Designing a minibinder against a Caryophanon thioesterase

The target, a thioesterase from Caryophanon, offers a chemically mixed site. Nonpolar side chains on its strands lie among charged residues and polar loops, so a binder has to cover a greasy surface without burying charges or backbone groups unpaired. All structures and verdicts on binding here come from computation, and none has been tested by experiment.

Target sequence: MHETSVYVRFCETDAFGHTNNTSYFYYFEESRMKFFHEVMQLEDATEVGMVVARLTCDYIHQTYANDTLIARTSVEKLGTKSLTLRQEVLRNTDREIVATGQCTLVCFDNKTQSSIAIPDIVRERLQAHLIQPQT

Starting binder, 75 residues: GYYIEVLARLLAEIAKGGDKFEFSFSDYLKVRYDPETGDLEFSGNFDPSLLNDPKFMKRLMKMIKDVAKAAEEAN

Predicted structure:
């Protein structure tokens, strides 16, 4: 699984010090971008991008300013032009899951501004990260 | 303006399942829609006057429809 460290800043919390629900979507976004950059090398394919079509989040435990968290990303499903990611946020101290999410993305070409099939090389790399590879 | 309202209606139809929607255009414009709040957000280093350009907005809506269809095929 791909993991990214997250530090909860005061601006990401409410007046009681609880992490805002909306902050978790930013943690997922950063983790997704790093996942695609580091593992899938999407920076080298600037003309090919990903569009989020669906995004959900379930909030399980509160987190607070100055907490260190872990954003974890894995591939749940692969389609022809799209994929589904499972994204999780863990508390660094005990690795307990504090939030979970699902994200559906569509591969598209910025030059043609249209959806495209996931390129074969990208598909192969994504397949290596399937959390439950079944036929 | 008018085209932003038309875009918001299109996104509301696409996002009937309650999921957030986002994508990027021309390397400098990102569009986000939250069906739970109805919030439509634009970000990037784009010229905001493009949101009043009918040609730009019609192309944007065409791309959004394409992406929504492709996402259904994955589900």

In the starting model, the binder's third helix lies across the site, with its Val67 against target Val51 and Val106. A binder loop, residues 19 to 23, runs beside target residues 51 to 56, and binder Lys30 and Arg32 form salt bridges with target Glu29. Each candidate is made from the best design so far, the incumbent, and compared with it. Changes always refer to binder residues.

Candidate 1. The changes are Glu22Asp, Arg59Glu and Asn75Ser. Loop residue Glu22 rests on target Val52 near the like-charged Glu29, Arg59 in helix 3 hydrogen-bonds to target Gln113, and the terminal Asn75 makes a backbone hydrogen bond to target Lys77. The candidate scores far below the starting design. No reliable pose emerges, so the cause is uncertain, although Asp22 keeps the negative charge while offering less carbon for packing.

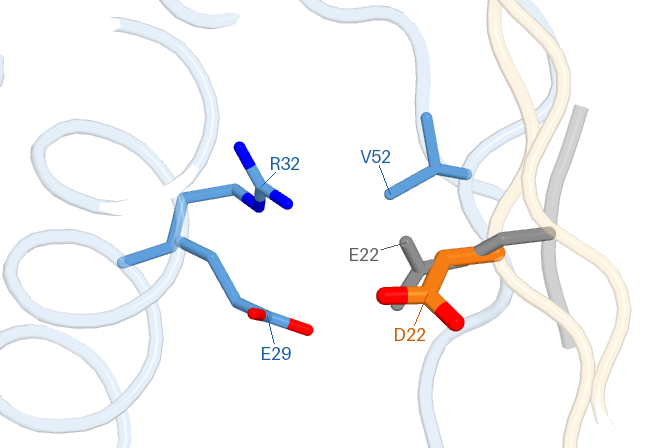
Glu22Asp overlaid on the earlier pose near target Glu29, Arg32 and Val52, with the old side chain gray, the new one orange and target residues blue. Dashes in these pictures mark polar contacts in a single prediction; the discussion ignores those that don't recur across predictions.

Candidate 2. Ala74Leu enlarges a residue at the end of helix 3 that touches target Ser82 and makes a backbone hydrogen bond to it. The change is predicted to be beneficial, and this becomes the incumbent. Leu74 packs against target Ser82 and Leu83, and its backbone bonds to target Lys77. Binder Glu73 gains contact with target Gly79 and Ser82. Leucine probably fills space that alanine leaves open, outweighing the loss of binder Asp19's salt bridge to target Arg54 and Asn75's bond to target Lys77.

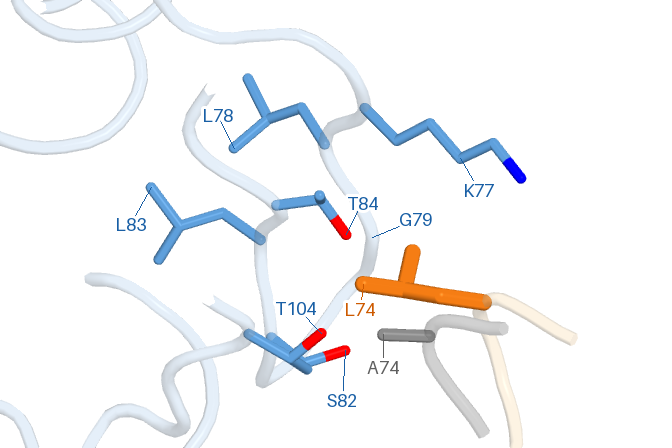
Ala74Leu among target Lys77, Ser82, Leu83 and Thr84.

Candidate 3. Phe21Val and Glu22Asp alter loop residues that graze target Ala53 and rest on target Val52, respectively. Met63His replaces a helix 3 residue lying against target Phe108 and Gln113. Computed binding goes down sharply. The model cannot place this binder with confidence. Smaller loop residues and a more polar ring beside the target's phenylalanine could each weaken nonpolar packing.

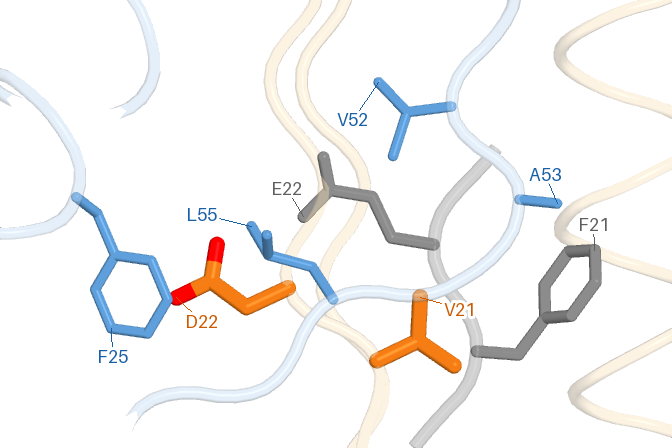
Glu22Asp and Phe21Val overlaid on the earlier pose near target Val52, Ala53 and Leu55.

Candidate 4. This combines Glu22Leu, Arg59Glu and Leu74Tyr. The old residues contact target Val52, Gln113 and the Ser82–Leu83 pair, in that order. Together the changes are predicted to be strongly deleterious. With no dependable pose, explanations are tentative: tyrosine may be too large for the space leucine occupies, and the charge reversal at 59 is shared with candidate 1.

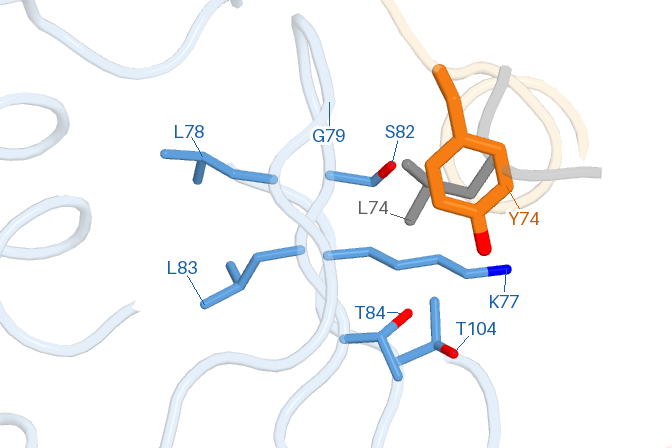
Leu74Tyr beside target Lys77, Ser82 and Leu83.

Candidate 5. Ser24Trp replaces a loop residue that skims target Met50 to Val52. Val67Ile enlarges a residue seated on target Val51, Val106 and Phe108, and Leu74Asp puts a charge where leucine meets target Ser82 and Leu83. The result scores far below the incumbent, and its placement is unresolved. Burying a carboxylate at 74 is plausibly costly, though either bulkier substitution could contribute.

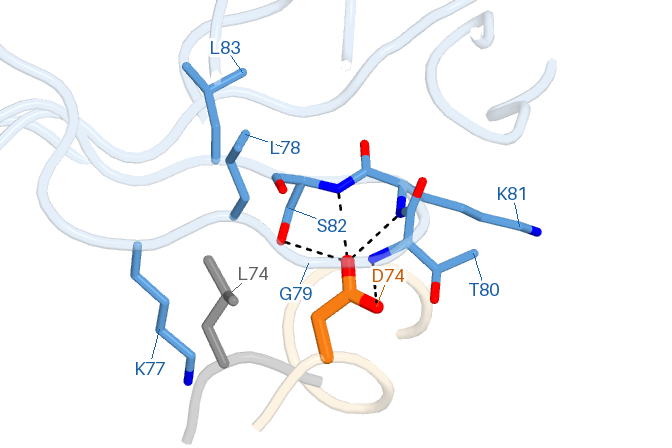
Leu74Asp near target Lys77, Gly79, Ser82 and Leu83.

Candidate 6. Phe21Tyr, Phe25Leu and Val67Ile are all conservative changes. In the binder loop, Phe21 brushes target Ala53 and Phe25 lies on target Val51 and Phe108, both of which Val67 also touches along with Val106. The set is predicted to impair binding. Tyr21 remains marginal, Leu25 loses target Val51, and Ile67 adds target Ala53. The lost aromatic packing may matter more than the added contact, or isoleucine may crowd the interface.

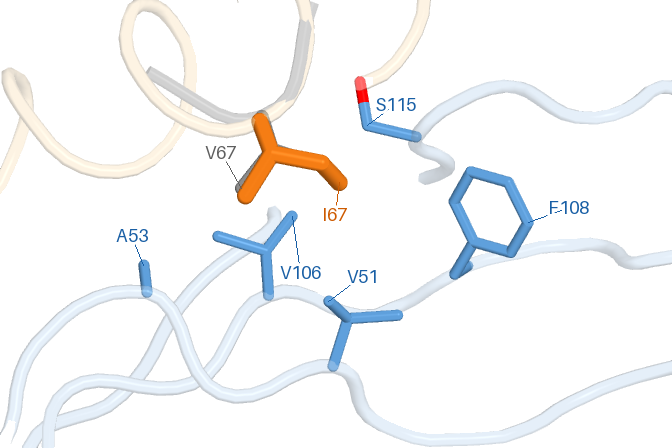
Val67Ile over target Val51, Ala53, Val106 and Phe108.

Candidate 7. The changes are Ser24Tyr, Arg59Leu and Met63Trp. Ser24 lightly contacts target residues 50 to 52, Arg59 and Met63 both touch target Gln113, and Met63 also reaches target Phe108. Computed binding goes down. The pose is too uncertain to read, but two large rings may be hard to accommodate where a small serine and a flexible methionine fit.

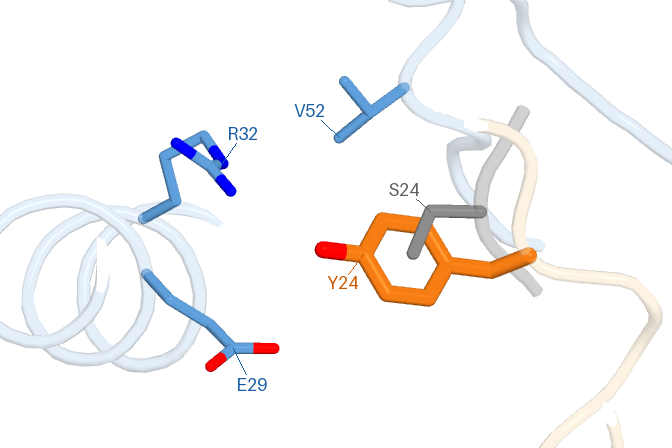
Ser24Tyr near target Glu29, Arg32 and Val52.

Candidate 8. Arg59Ser, Met63His and Val67Lys alter successive turns of helix 3, on the face that runs from target Gln113 across Phe108 to Val51 and Val106. This is predicted to impair binding severely. No trustworthy complex is obtained. Lysine is a natural suspect, since it would bring a charge into a nonpolar patch, but its effect is not isolated.

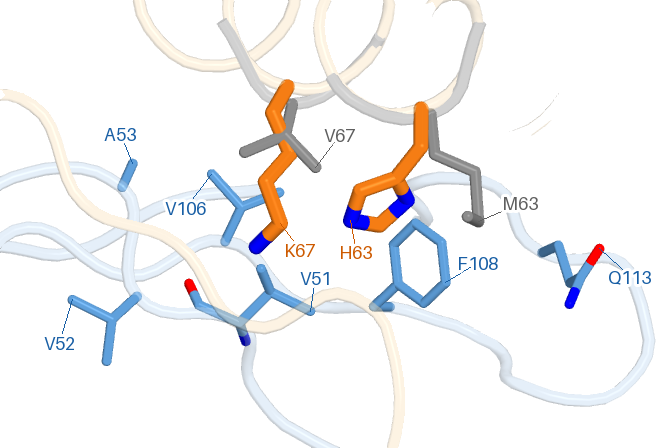
Val67Lys and Met63His overlaid on the earlier pose by target Val51, Val106, Phe108 and Gln113.

Candidate 9. Glu13Tyr is the sole change, at a helix 1 position with no persistent target contact. It scores far below the incumbent. The binder no longer takes a well-defined pose, which the contacts do not explain.

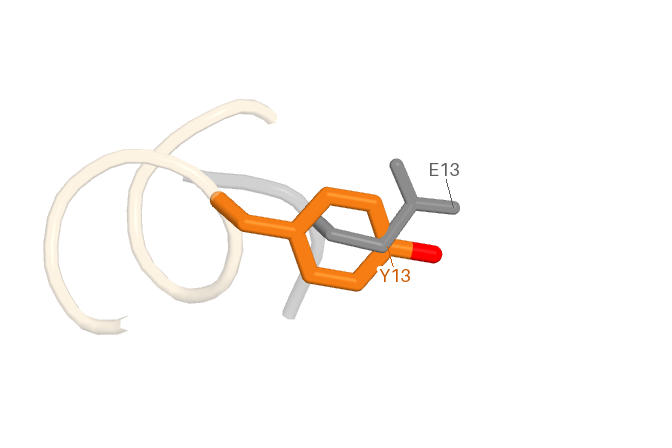
Glu13Tyr overlaid on the earlier pose, with no target residue close enough to draw.

Candidate 10. Leu7Asp, Arg9Lys and Lys16Arg fall in and around helix 1, and none of the old residues holds a steady contact with the target. Computed binding goes up, and all three pass into the new incumbent. The new side chains make no lasting contacts either, but the pose shifts. Binder Tyr3 and Glu5 now form backbone-to-backbone hydrogen bonds with target Ala53 and Val52, while binder Phe23, Phe25 and Lys30 lose contacts with target Val51, Phe108 and Glu29. The gain probably comes from this strand pairing, which satisfies exposed backbone groups, though no single change can be credited.

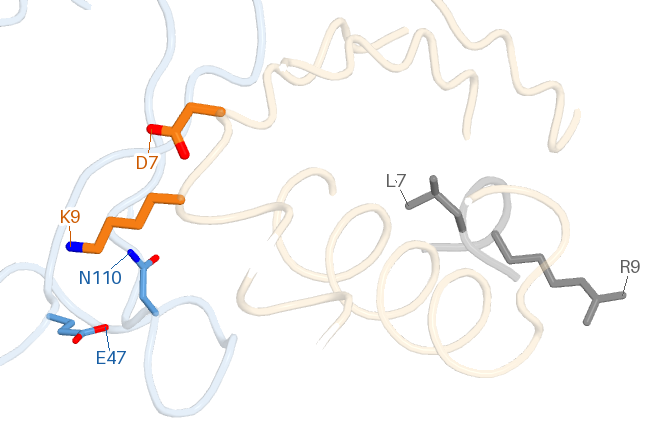
Arg9Lys and Leu7Asp near target Glu47 and Asn110, with the old binder overlaid on the new pose.

Candidate 11. Val6Ile and Ser43Glu alter strand residues with no regular target contact. Glu13Tyr accompanies them, and Glu13 now grazes target Asn110 and Gln113. The combination is predicted to improve binding and becomes the incumbent. Tyr13 hydrogen-bonds to target Glu47 and packs against it, Asn110 and Lys111, while Ile6 and Glu43 stay out of contact. Binder Lys9 gains a salt bridge to target Glu47, and binder Tyr3 reaches target Leu55. The tyrosine that scored poorly in candidate 9 probably helps here because the shifted pose gives it partners, although the other two changes may contribute.

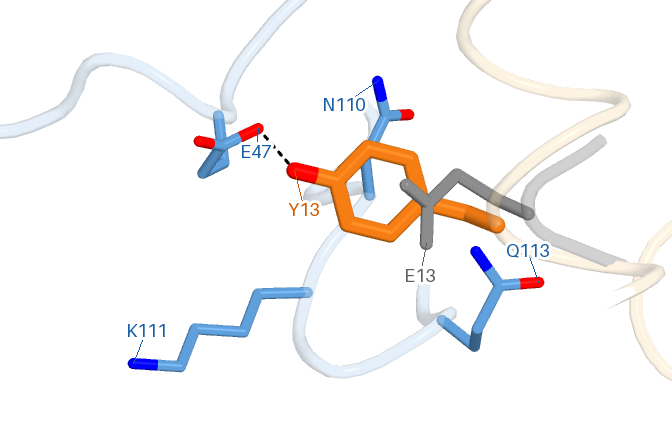
Glu13Tyr among target Glu47, Asn110, Lys111 and Gln113.

Candidate 12. Lys9Thr replaces the lysine that pairs with target Glu47 and bonds to the backbone of target Thr46. Met63Phe and Val67Leu enlarge the helix 3 residues on target Phe108, with Val67 also covering Val51 and Val106. The prediction is strongly deleterious. Thr9 only brushes target Asn110, whereas Phe63 adds target Val51 and Leu67 keeps valine's partners. Losing lysine's charge and reach is a likely cause, with crowding also possible.

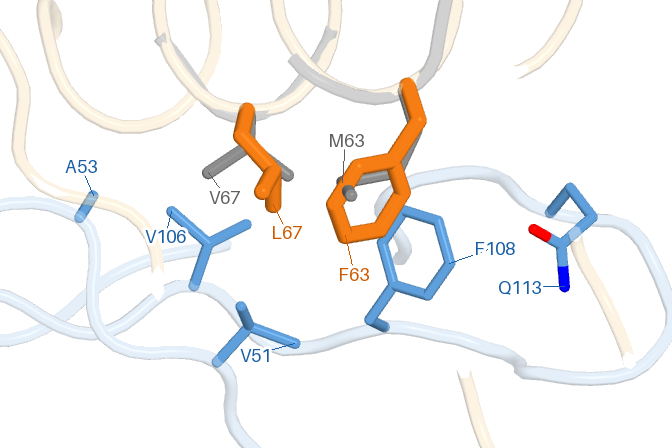
Val67Leu and Met63Phe against target Val51, Val106 and Phe108.

Candidate 13. Tyr2Ile and Ile4Asn alter the binder's first strand, where Tyr2 lies on target Ala53 and Arg54 and Ile4 skims target residues 51 to 53. Lys9Ser again replaces the partner of target Thr46 and Glu47. Computed binding drops steeply. Ile2 touches target Arg54 and Thr56, and Asn4 bonds to the backbone of target Ala53, but binder Tyr3 loses its own backbone bond there and its contact with target Leu55. Ser9 has no stable partner. Disturbed strand pairing and the missing salt bridge probably both count.

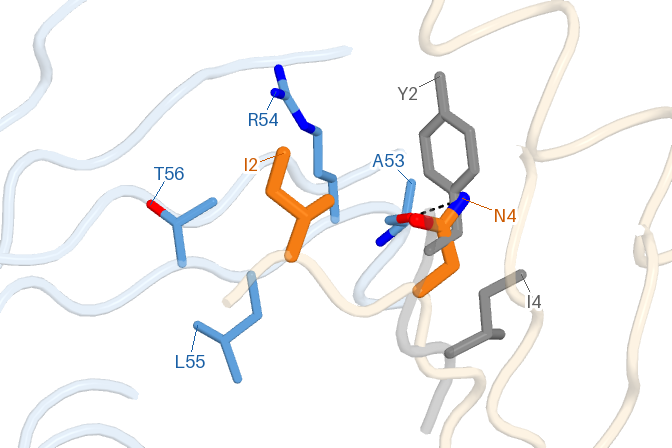
Tyr2Ile and Ile4Asn beside target Ala53 to Thr56, with the old binder overlaid on the new pose.

Candidate 14. Ala71Met lengthens a helix 3 residue in light contact with target Ala53, Ser82, Thr104 and Val106. This single change scores far below the incumbent. Met71 packs against target Ala53 and Thr104, and binder Tyr3 and Tyr13 gain backbone bonds to target Arg54 and Gln113. However, binder Tyr2 loses target Ala53 and Arg54, and binder Val67 loses target Val51. Methionine seems to act as a wedge, displacing neighbors that already fit.

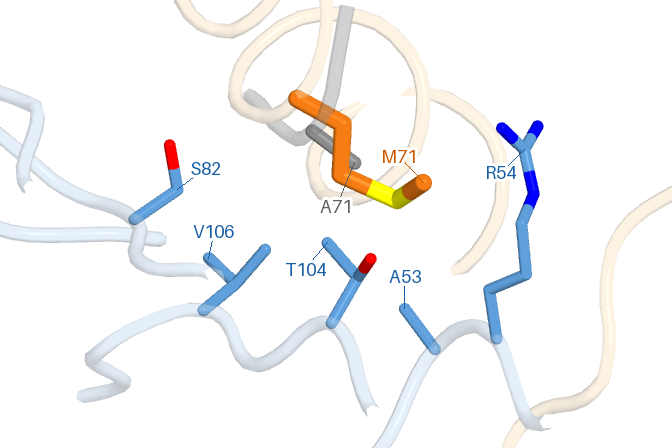
Ala71Met facing target Ala53, Thr104 and Val106.

Candidate 15. The changes are Tyr13His, Ile14Glu and Glu73Asp. Tyr13 lies on target Glu47, Asn110 and Lys111, and Ile14 grazes target Gln113. Glu73 in helix 3 hydrogen-bonds to the backbone of target Thr80, Lys81 and Ser82, and to the Ser82 side chain. Computed binding goes down a long way. His13 and Asp73 keep no steady contacts, and binder Glu5 loses target Val52. Glu14 and binder Leu11 and Arg59 find new contacts around target Thr112 and Gln113. The shorter residues at 13 and 73 probably cannot reach their former partners.

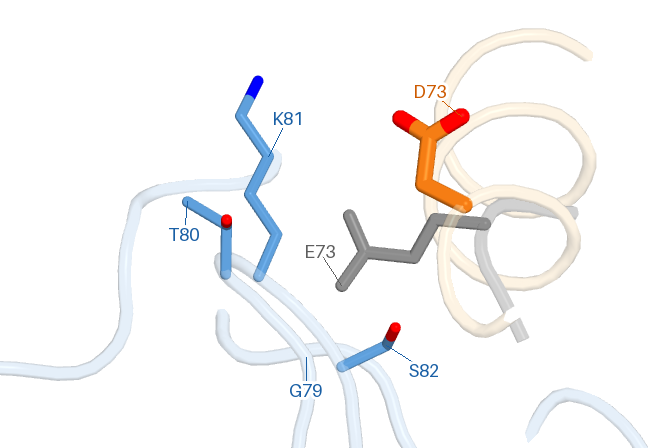
Glu73Asp beside target Gly79, Thr80, Lys81 and Ser82.

Candidate 16. Gly1His changes the N-terminal residue, which just reaches target Arg54. Val67Asn makes the contact with target Val51, Val106 and Phe108 polar, and Glu73Leu replaces the carboxylate bonded to target residues 80 to 82. The set is predicted to be highly deleterious, and no clear pose remains. A plausible reading is a double mismatch, with an amide on a greasy patch and a hydrocarbon facing backbone hydrogen-bond donors.

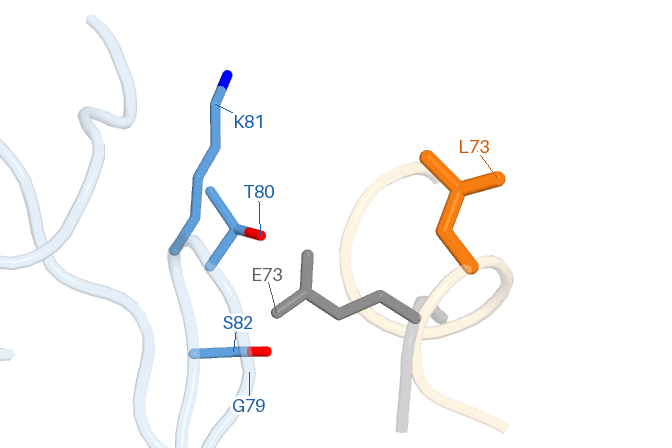
Glu73Leu overlaid on the earlier pose at target Gly79 to Ser82.

The best design overall is candidate 11, which scores far above the start and has a confidently predicted interface. It carries Val6Ile, Leu7Asp, Arg9Lys, Glu13Tyr, Lys16Arg, Ser43Glu and Ala74Leu.

Final sequence: GYYIEIDAKLLAYIARGGDKFEFSFSDYLKVRYDPETGDLEFEGNFDPSLLNDPKFMKRLMKMIKDVAKAAEELN

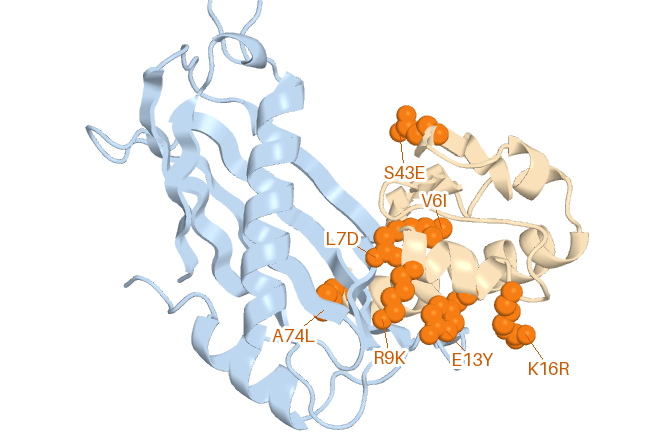
The final complex, with the target pale blue, the binder pale orange and side chains that differ from the start as orange spheres.

The predictions favor a binder with a nonpolar center and well-matched polar edges. At the center, binder Leu10, Met63 and Val67 cover target Phe108, with Val67 and Ala70 also on target Val106. Position 71 appears to need a small residue, while 74 favors leucine over alanine against target Ser82 to Thr84. Around this center, the binder's first strand pairs with target Val52 and Ala53, its Glu5 bridges to target Arg32, and its Asp66 bonds to target Ser115. Long side chains seem to suit the loops: binder Lys9 and Tyr13 at target Glu47, and binder Glu73 at the backbone of target residues 80 to 82.

The models argue against shortening those three residues, disturbing the paired strand, or adding polarity or bulk at 63 and 67, though this evidence comes from combined changes. They also suggest judging each side chain in its current pose, since tyrosine at 13 is favored only in a design that brings it within reach of the target.